Designing a minibinder against an Acanthamoeba phosphatase domain

A phenylalanine sat on a target loop at the middle of this binding site, offering an aromatic ring among largely charged neighbors. The target was a tyrosine specific protein phosphatases domain-containing protein from Acanthamoeba castellanii, possibly just one domain of it, and the binder had 68 residues. Every structure and binding outcome here came from computation, not experiment.

Target sequence: MEVKKKNWRDVGEALQQLVPDRAIIRPGSILRCGLIDFCTWEELGKPQTIINLRMGEDDTRQFEKRASGGLDSAVHPQQDRQYDTNTAEVREWLADAMKLFEKKDAANIKFPVLIHCHAGKDRTGIVVATLLKILGVEEDVIEREFLLCEGVDIADLRRTLKGFNDKRTMELYFRKKVNVNRIKANFA

Starting binder: DYEILEVFDLLVRKPDGREVTVRIRIAREAGSEALVVAVANEDIDEVTHFETPPENLPADIEAAIARQ

Computed backbone of the complex, before any changes:
């Protein structure tokens, strides 16, 4: 039964378990998993927006008439294995992913948003972690959410977070490429 | 109109002795007699999609698995 969904979870529900005293992301907002081709739309949580991080295309027949927010992509650079925000390639990928949440009005984000890659572990986890960092979540909480998947490499996440802790990366790169304040407002 | 008929995993032994888990999804779209098949391998960041008539399904699945 659970073999159908790879590493599926509701990020808001997971955060409620990790930090019950904080409202970070509302349950039903951000979903994450691996490959979606082997599950029904209902099994995936009825996502209204789907973000594919893989180079390969999904079979969209099941989703295109149901996902009113559409089917988006933020393709991870195929040769990257480090997730190091000290490189422009990784920063560009994460900025592309974050711009999908940069709507003028939160009502234009069609929740739930499902973020997925092949296994639903590394690429997906780094993108979710980047969103949480933008939303002001403490790094220990971000790491605990990331580690809910078995087999991930925490060093990858720490390379991502280290770059975002550098004020120059955050101010000079992300705030010029991505309207961070708009993204925060869309999740308020 | 789109219906997933079956999803299953197979443990496949490659000629070089490696074992790989392959996931197969068989679906049907209303108004079509052709089956819509997806095949994925846990080790490869790729999903194969194809259509096949029901009578060809066993052979086409075997061919798709062999390419994994």
């Amino acid at each position: 039964m659970e073999v159908k969904k790879k590493n599926w979870r509701d990020v808001g529900e997971a955060l409620q378990q990790l930090v019950p005293d904080r409202a970070i992301i509302r349950p039903g907002s951000i979903l994450r998993c691996g490959l979606i081709d082997f599950c029904t739309w209902e099994e995936l949580g009825k996502p209204q927006t789907i973000i594919n991080l893989r180079m390969g295309e999904d079979d969209t027949r099941q989703f295109e008439k149901r996902a009113s927010g559409g089917l988006d992509s933020a393709v991870h650079p195929q040769q990257d294995r480090q997730y190091d925000t000290n490189t422009a390639e990784v920063r560009e990928w994460l900025a592309d992913a974050m711009k999908l949440f940069e709507k003028k009005d939160a009502a234009n984000i069609k929740f739930p948003v499902l973020i997925h890659c092949h296994a639903g572990k590394d690429r997906t986890g780094i993108v979710v972690a980047t969103l949480l960092k933008i939303l002001g979540v403490e790094e220990d909480v971000i790491e605990r959410e990331f580690l809910l998947c078995e087999g991930v490499d925490i060093a990858d996440l720490r390379r991502t977070l280290k770059g975002f802790n550098d004020k120059r990366t955050m101010e000079l790169y992300f705030r010029k490429k991505v309207n961070v304040n708009r993204i925060k407002a869309n999740f308020a | 109109d789109y219906e997933i008929l079956e999803v299953f995993d197979l443990l496949v032994r490659k000629p070089d002795g490696r074992e790989v888990t392959v996931r197969i999804r068989i679906a049907r779209e209303a108004g079509s007699e052709a089956l819509v098949v997806a095949v994925a391998n846990e080790d490869i960041d790729e999903v194969t999609h194809f259509e096949t008539p029901p009578e060809n399904l066993p052979a086409d699945i075997e061919a798709a698995i062999a390419r994994q």

The binder faced that phenylalanine, Phe38, with four strands. Each mutant was made from, and compared with, the best binder so far, called the parent sequence. All mutations were in the binder.

1. For the Asp9→Leu variant, predicted binding deteriorated sharply, and no reliable pose emerged. Asp9, on the first strand, had made no steady contact with the target, so the contacts did not explain the cost of making it hydrophobic.

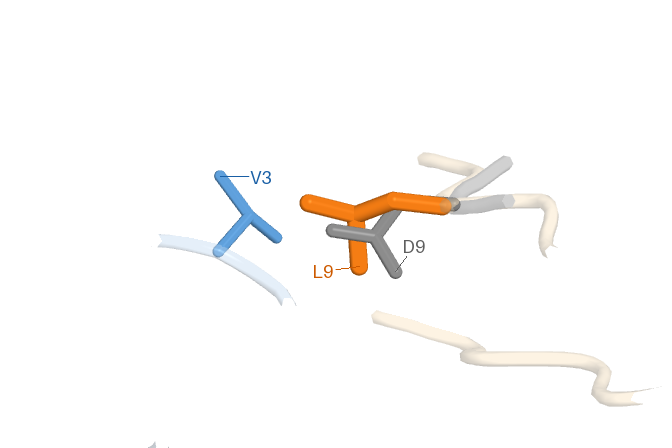
Asp9→Leu overlaid on the parent's pose near target Val3, with the old side chain gray, the new one orange and target residues blue. Dashes in these pictures mark polar contacts in a single prediction; the text counts only contacts that most of the models share.

2. Modelled binding with Val47→Leu worsened greatly. Val47, on the fourth strand, had rested against target Leu35, whereas the mutant could not be placed with confidence. Leucine is also hydrophobic, but it is longer and branches farther from the backbone, so shape may have mattered.

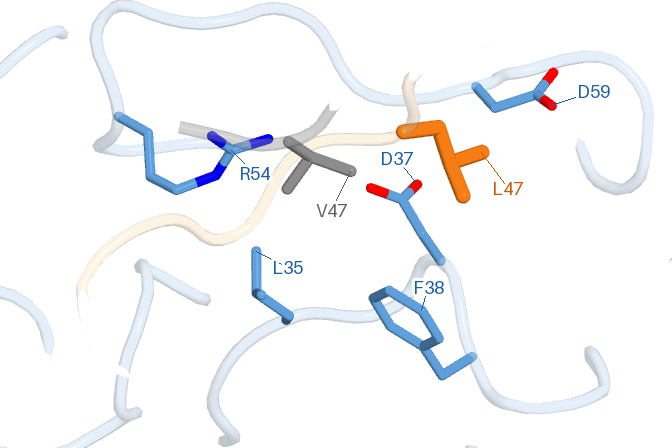
Val47→Leu overlaid on the parent's pose, with target Leu35, Asp37 and Phe38.

3. For the binder carrying Ile4→Tyr/Ala40→Phe/Asp45→Gln, predicted association was strongly disfavored, with no dependable pose. Ile4 had packed against target Cys39 and Thr40, Ala40 had touched target Phe38, and Asp45 had formed a salt bridge with target Arg123. Crowding by the new rings or the lost charge could have been responsible.

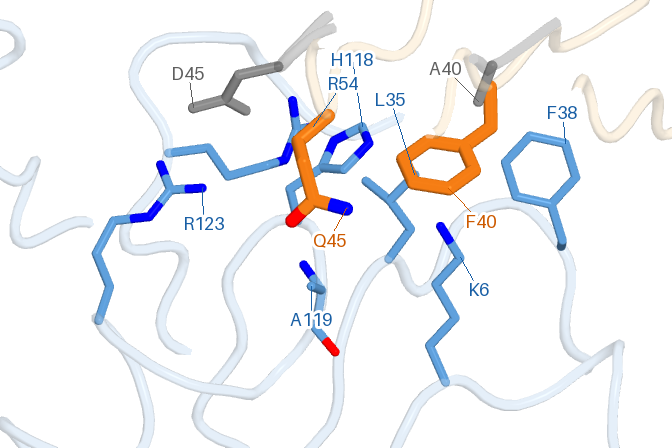
Asp45→Gln and Ala40→Phe overlaid on the parent's pose, with target Phe38, His118 and Arg123.

4. In terms of predicted binding, Arg23→Lys/Ile44→Gly/Glu51→Ser was a large step backward, leaving the pose uncertain. Arg23 had hydrogen-bonded to the backbone of target Val3 and Lys4 while lying against Lys4 and Phe38. The Ile44 backbone had bonded to target His118, and Glu51 had paired with target Arg61. Lysine lacks arginine's flat head, glycine loosens loops and serine is uncharged, but their effects could not be separated.

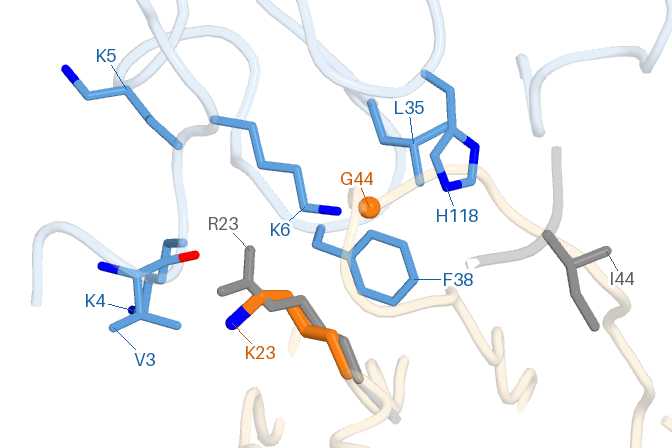
Arg23→Lys and Ile44→Gly overlaid on the parent's pose, with target Val3, Lys4, Phe38 and His118.

5. For the Tyr2→Phe/Ala34→Leu/Glu42→Asp variant, binding probably improved, and it became the parent sequence. Phe2, on the first strand, kept tyrosine's packing against target Arg61 and Gln62 and added Asp59, suggesting the hydroxyl was dispensable. Loop position 34 had no steady target contact before or after, and position 42 lost its faint contact with target Lys6 and His118. No single mutation could take the credit.

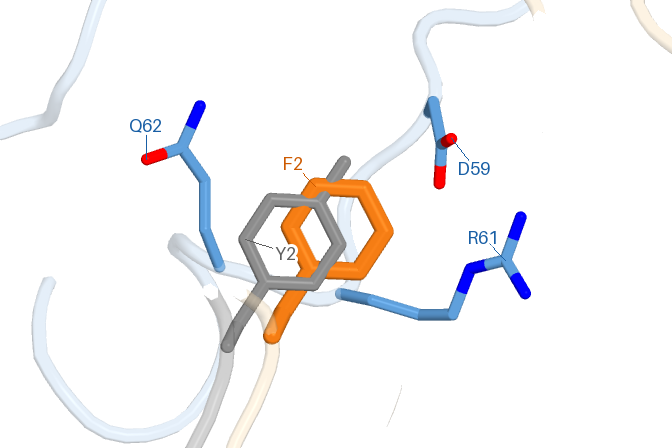
Tyr2→Phe with target Asp59, Arg61 and Gln62.

6. Computed binding with Val47→Ser worsened greatly, and no convincing complex formed. Small, polar serine is a poor substitute for valine against target Leu35. Since leucine had also fared badly, the position seemed to need both valine's hydrophobicity and its compact shape.

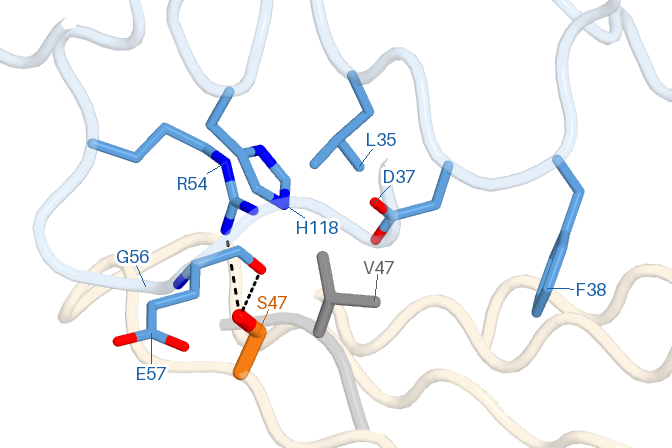
Val47→Ser with target Leu35, Asp37 and Phe38.

7. For the binder carrying Ala40→Gly, modelled association was disfavored. Alanine's methyl group, on the third strand, had packed against target Phe38, which glycine only grazed. Binder Val47 gained contact with target Asp37 and Phe38, but Glu29 lost its salt bridge to target Arg61 and Asp45 left target His118. Even a methyl group apparently helped seat the ring.

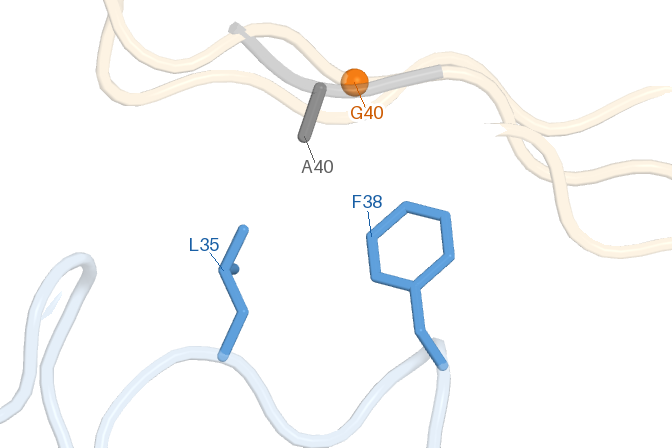
Ala40→Gly with target Leu35 and Phe38.

8. In terms of expected binding, Arg23→Asn/Asn41→Asp/Glu46→Ala was a major setback, with no trustworthy pose. In this parent, Arg23 had lain against target Phe38, the Asn41 backbone had bonded to target His118, and Glu46 had brushed that histidine. Asparagine may have been too short to cover the ring, though the other mutations could have contributed.

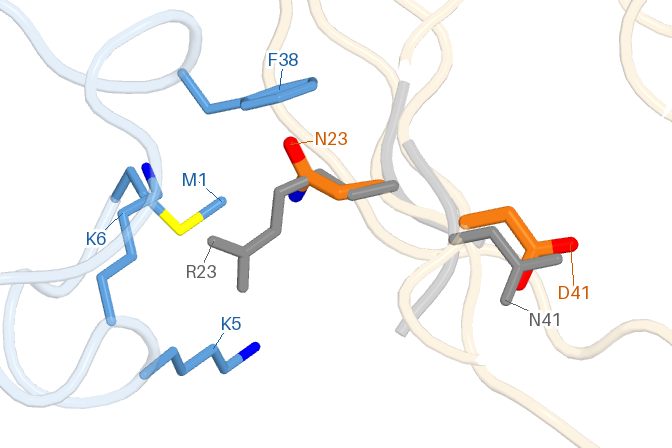
Arg23→Asn and Asn41→Asp overlaid on the parent's pose, with target Lys5, Lys6 and Phe38.

9. For the Arg23→Glu/Arg25→Asn/Ala40→Ile variant, predicted binding deteriorated severely, and no reliable pose was found. All the original residues had touched target Phe38. Arg25 had also bonded to the backbone of target Asp37 and formed a salt bridge with Asp59. Replacing the second strand's arginines while enlarging position 40 plausibly dismantled the ring's cradle.

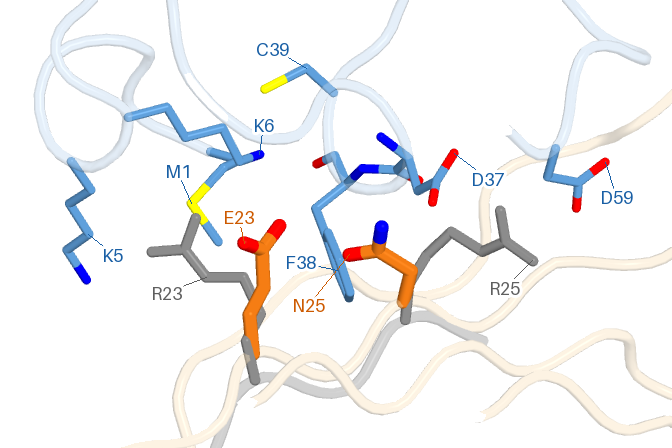
Arg23→Glu and Arg25→Asn overlaid on the parent's pose, with target Lys6, Asp37, Phe38 and Asp59.

10. Predicted binding with Ala38→Ser/Val39→Ile/Ala40→Val worsened. Ser38 still packed against target Phe38, Ile39 still only skimmed it, and Val40 reached target Leu35 as well as the ring, which binder Val47 now also touched. However, the backbone bonds from Asn41 and Ile44 to target His118 vanished, Ile4 left target Cys39, and Arg25 came close to the like charge of target Arg61. Extra bulk on the third strand may have shifted the binder.

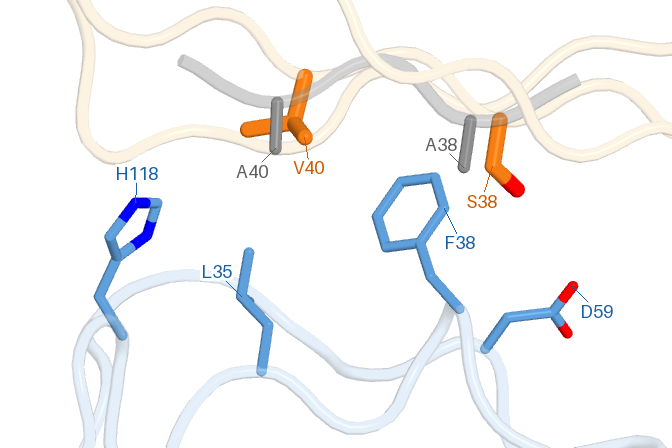
Ala40→Val and Ala38→Ser with target Leu35, Phe38, Asp59 and His118.

11. For the binder carrying His49→Phe, computed association was heavily disfavored, and its placement became uncertain. His49, on the fourth strand, had hydrogen-bonded to target Asp37 and packed against Asp59. Phenylalanine keeps a ring but cannot make that bond, which likely made it a poor neighbor for these acids.

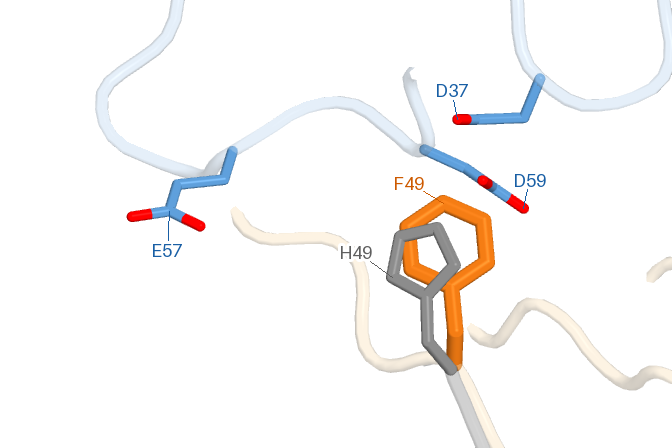
His49→Phe with target Asp37, Glu57 and Asp59.

12. In terms of modelled binding, Arg25→Tyr was a large step backward, with no dependable pose. Arginine had combined packing on target Phe38, a hydrogen bond to the Asp37 backbone and a salt bridge to Asp59. Tyrosine might pack against a ring, but it lacks the charge and flexible reach that seemed useful here.

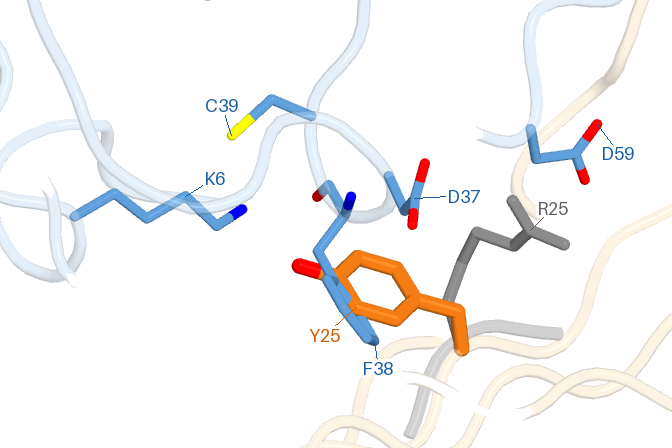
Arg25→Tyr overlaid on the parent's pose, with target Asp37, Phe38 and Asp59.

13. For the Ala38→Ser/Val39→Glu/His49→Phe variant, predicted binding deteriorated greatly, again without a credible pose. Ala38 had packed against target Phe38, and Val39 had grazed it. His49→Phe, which removed the bond to target Asp37, had been very damaging alone, so little could be learned about the accompanying mutations.

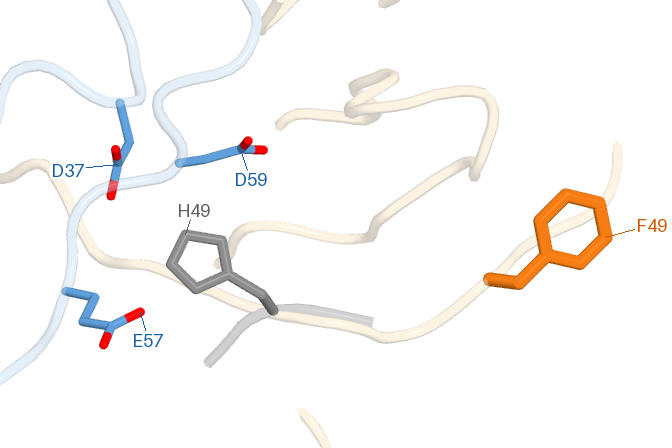
His49→Phe overlaid on the parent's pose, with target Asp37, Glu57 and Asp59.

14. Expected binding with Phe2→Tyr/Ala38→Pro/Asp60→Glu worsened steeply, and the pose was unresolved. Phe2 had rested on target Asp59, Arg61 and Gln62, but tyrosine had been accommodated there in the starting design. Asp60, in a helix, had no steady target contact. Proline was the likeliest culprit, since it could distort the third strand where Ala38 met target Phe38.

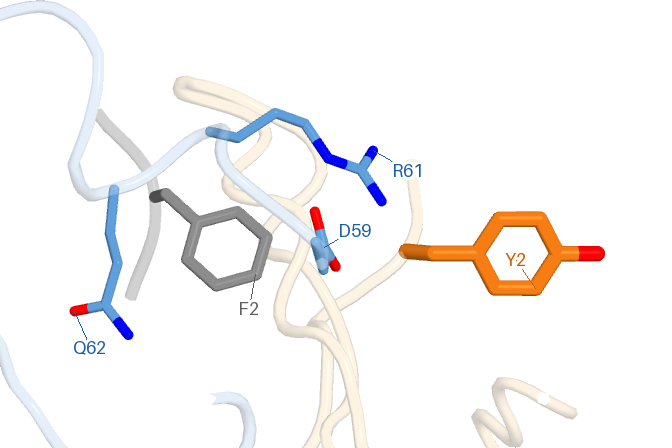
Phe2→Tyr overlaid on the parent's pose, with target Asp59, Arg61 and Gln62.

15. For the binder carrying Glu51→Asp, predicted association was about on par with the parent sequence, which was retained. The shorter acid on the fourth strand kept the salt bridge to target Arg61, although binder Glu29 lost its own. Either length apparently served at position 51.

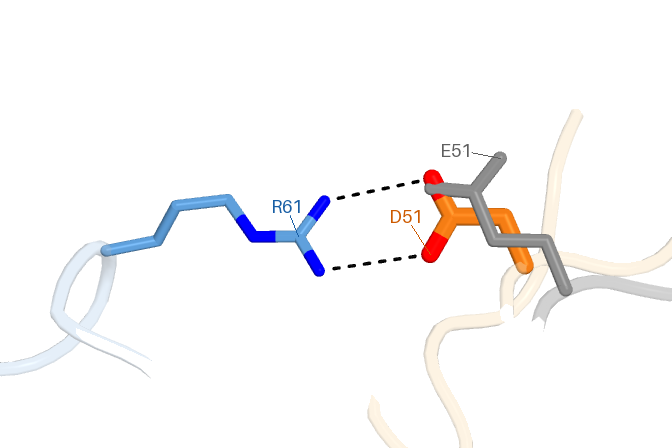
Glu51→Asp with target Arg61.

16. In terms of computed binding, Val22→Phe was an improvement, and it was carried forward. Neither side chain at this second-strand position made steady target contact. Elsewhere, Asp45 gained packing and a salt bridge with target Arg54, and His49 packed against target Asp37. The effect was presumably indirect, perhaps through the binder's own packing.

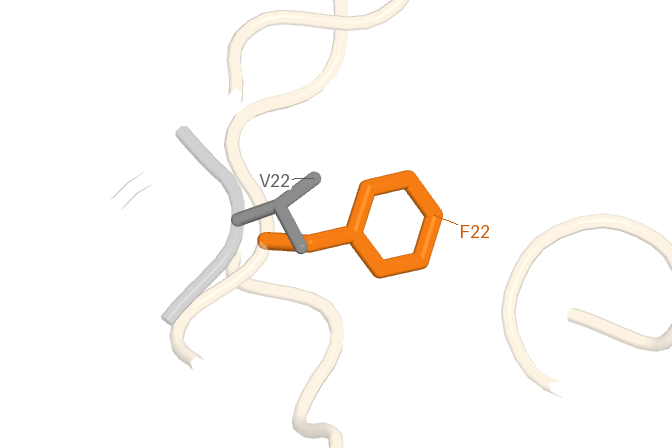
Val22→Phe, with no target residue close enough to be drawn.

17. For the Glu29→Tyr variant, binding probably improved, making it the parent sequence. This second-strand position traded a salt bridge with target Arg61 for packing against it. Aromatic rings suit arginine's flat, charged head, and Glu51 remained to supply an opposite charge. Binder Asp42 gained a hydrogen bond to target His118 as the Asn41 and Ile44 backbones lost theirs. Ala38 gained contact with target Asp37, while Asp45 stopped packing on target Arg54.

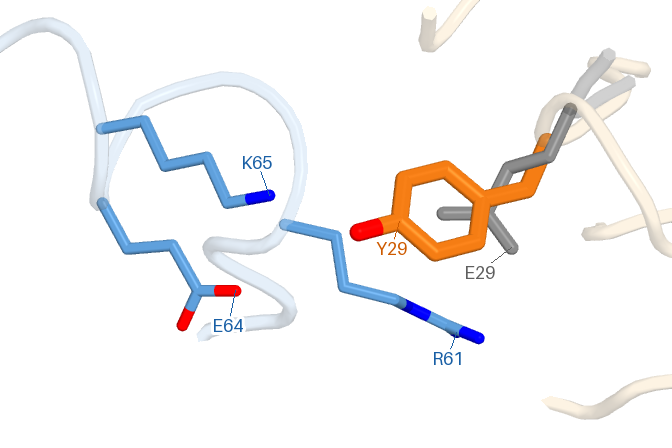
Glu29→Tyr with target Arg61, Glu64 and Lys65.

18. Modelled binding with His49→Asn worsened greatly. Histidine had bonded to target Asp37 and packed against both Asp37 and Asp59, but the shorter asparagine hardly reached either. Binder Ala38 also shifted from target Asp37 to Phe38. Together with the phenylalanine result, this suggested a need for both histidine's reach and its hydrogen bonding.

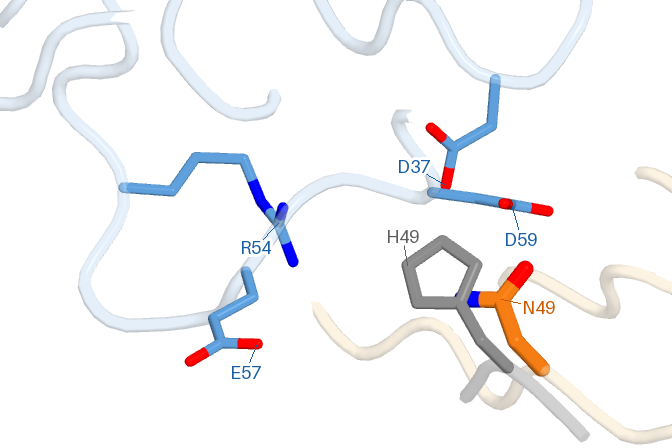
His49→Asn with target Asp37, Arg54, Glu57 and Asp59.

The best design was mutant 17, carrying Tyr2→Phe/Val22→Phe/Glu29→Tyr/Ala34→Leu/Glu42→Asp. It was predicted to bind far better than the starting binder, with a confidently modelled interface.

Final binder: DFEILEVFDLLVRKPDGREVTFRIRIARYAGSELLVVAVANDDIDEVTHFETPPENLPADIEAAIARQ

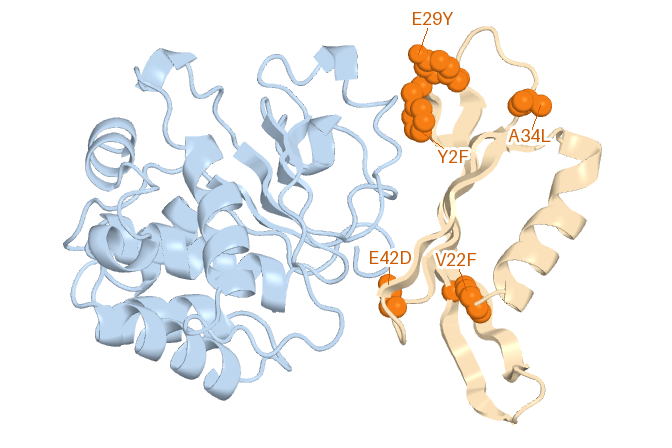
The final complex, with the target pale blue, the binder pale orange and side chains that differ from the start as orange spheres.

The predictions favored surrounding target Phe38 with binder Val7, Arg23, Arg25 and a small Ala40. Beside it, they favored compact, hydrophobic Val47 against target Leu35, and His49 bonding to target Asp37 while touching Asp59. Target Arg61 was best served by aromatic rings at binder positions 2 and 29, plus either acid at 51. At the edges of the final model, binder Ile4 covered target Cys39 and Thr40, Asp42 engaged target Lys6 and His118, and Asp45 paired with target Arg123, though these were never tested singly.

Away from direct contact, the predictions favored phenylalanine at binder position 22. They also favored keeping Asp9, which touched target Val3 in the final model. They argued against replacing Arg25, Val47 or His49 and against glycine at 40. Less certainly, because the mutations came in groups, they disfavored losing Arg23, adding bulk at 40 or placing proline at 38.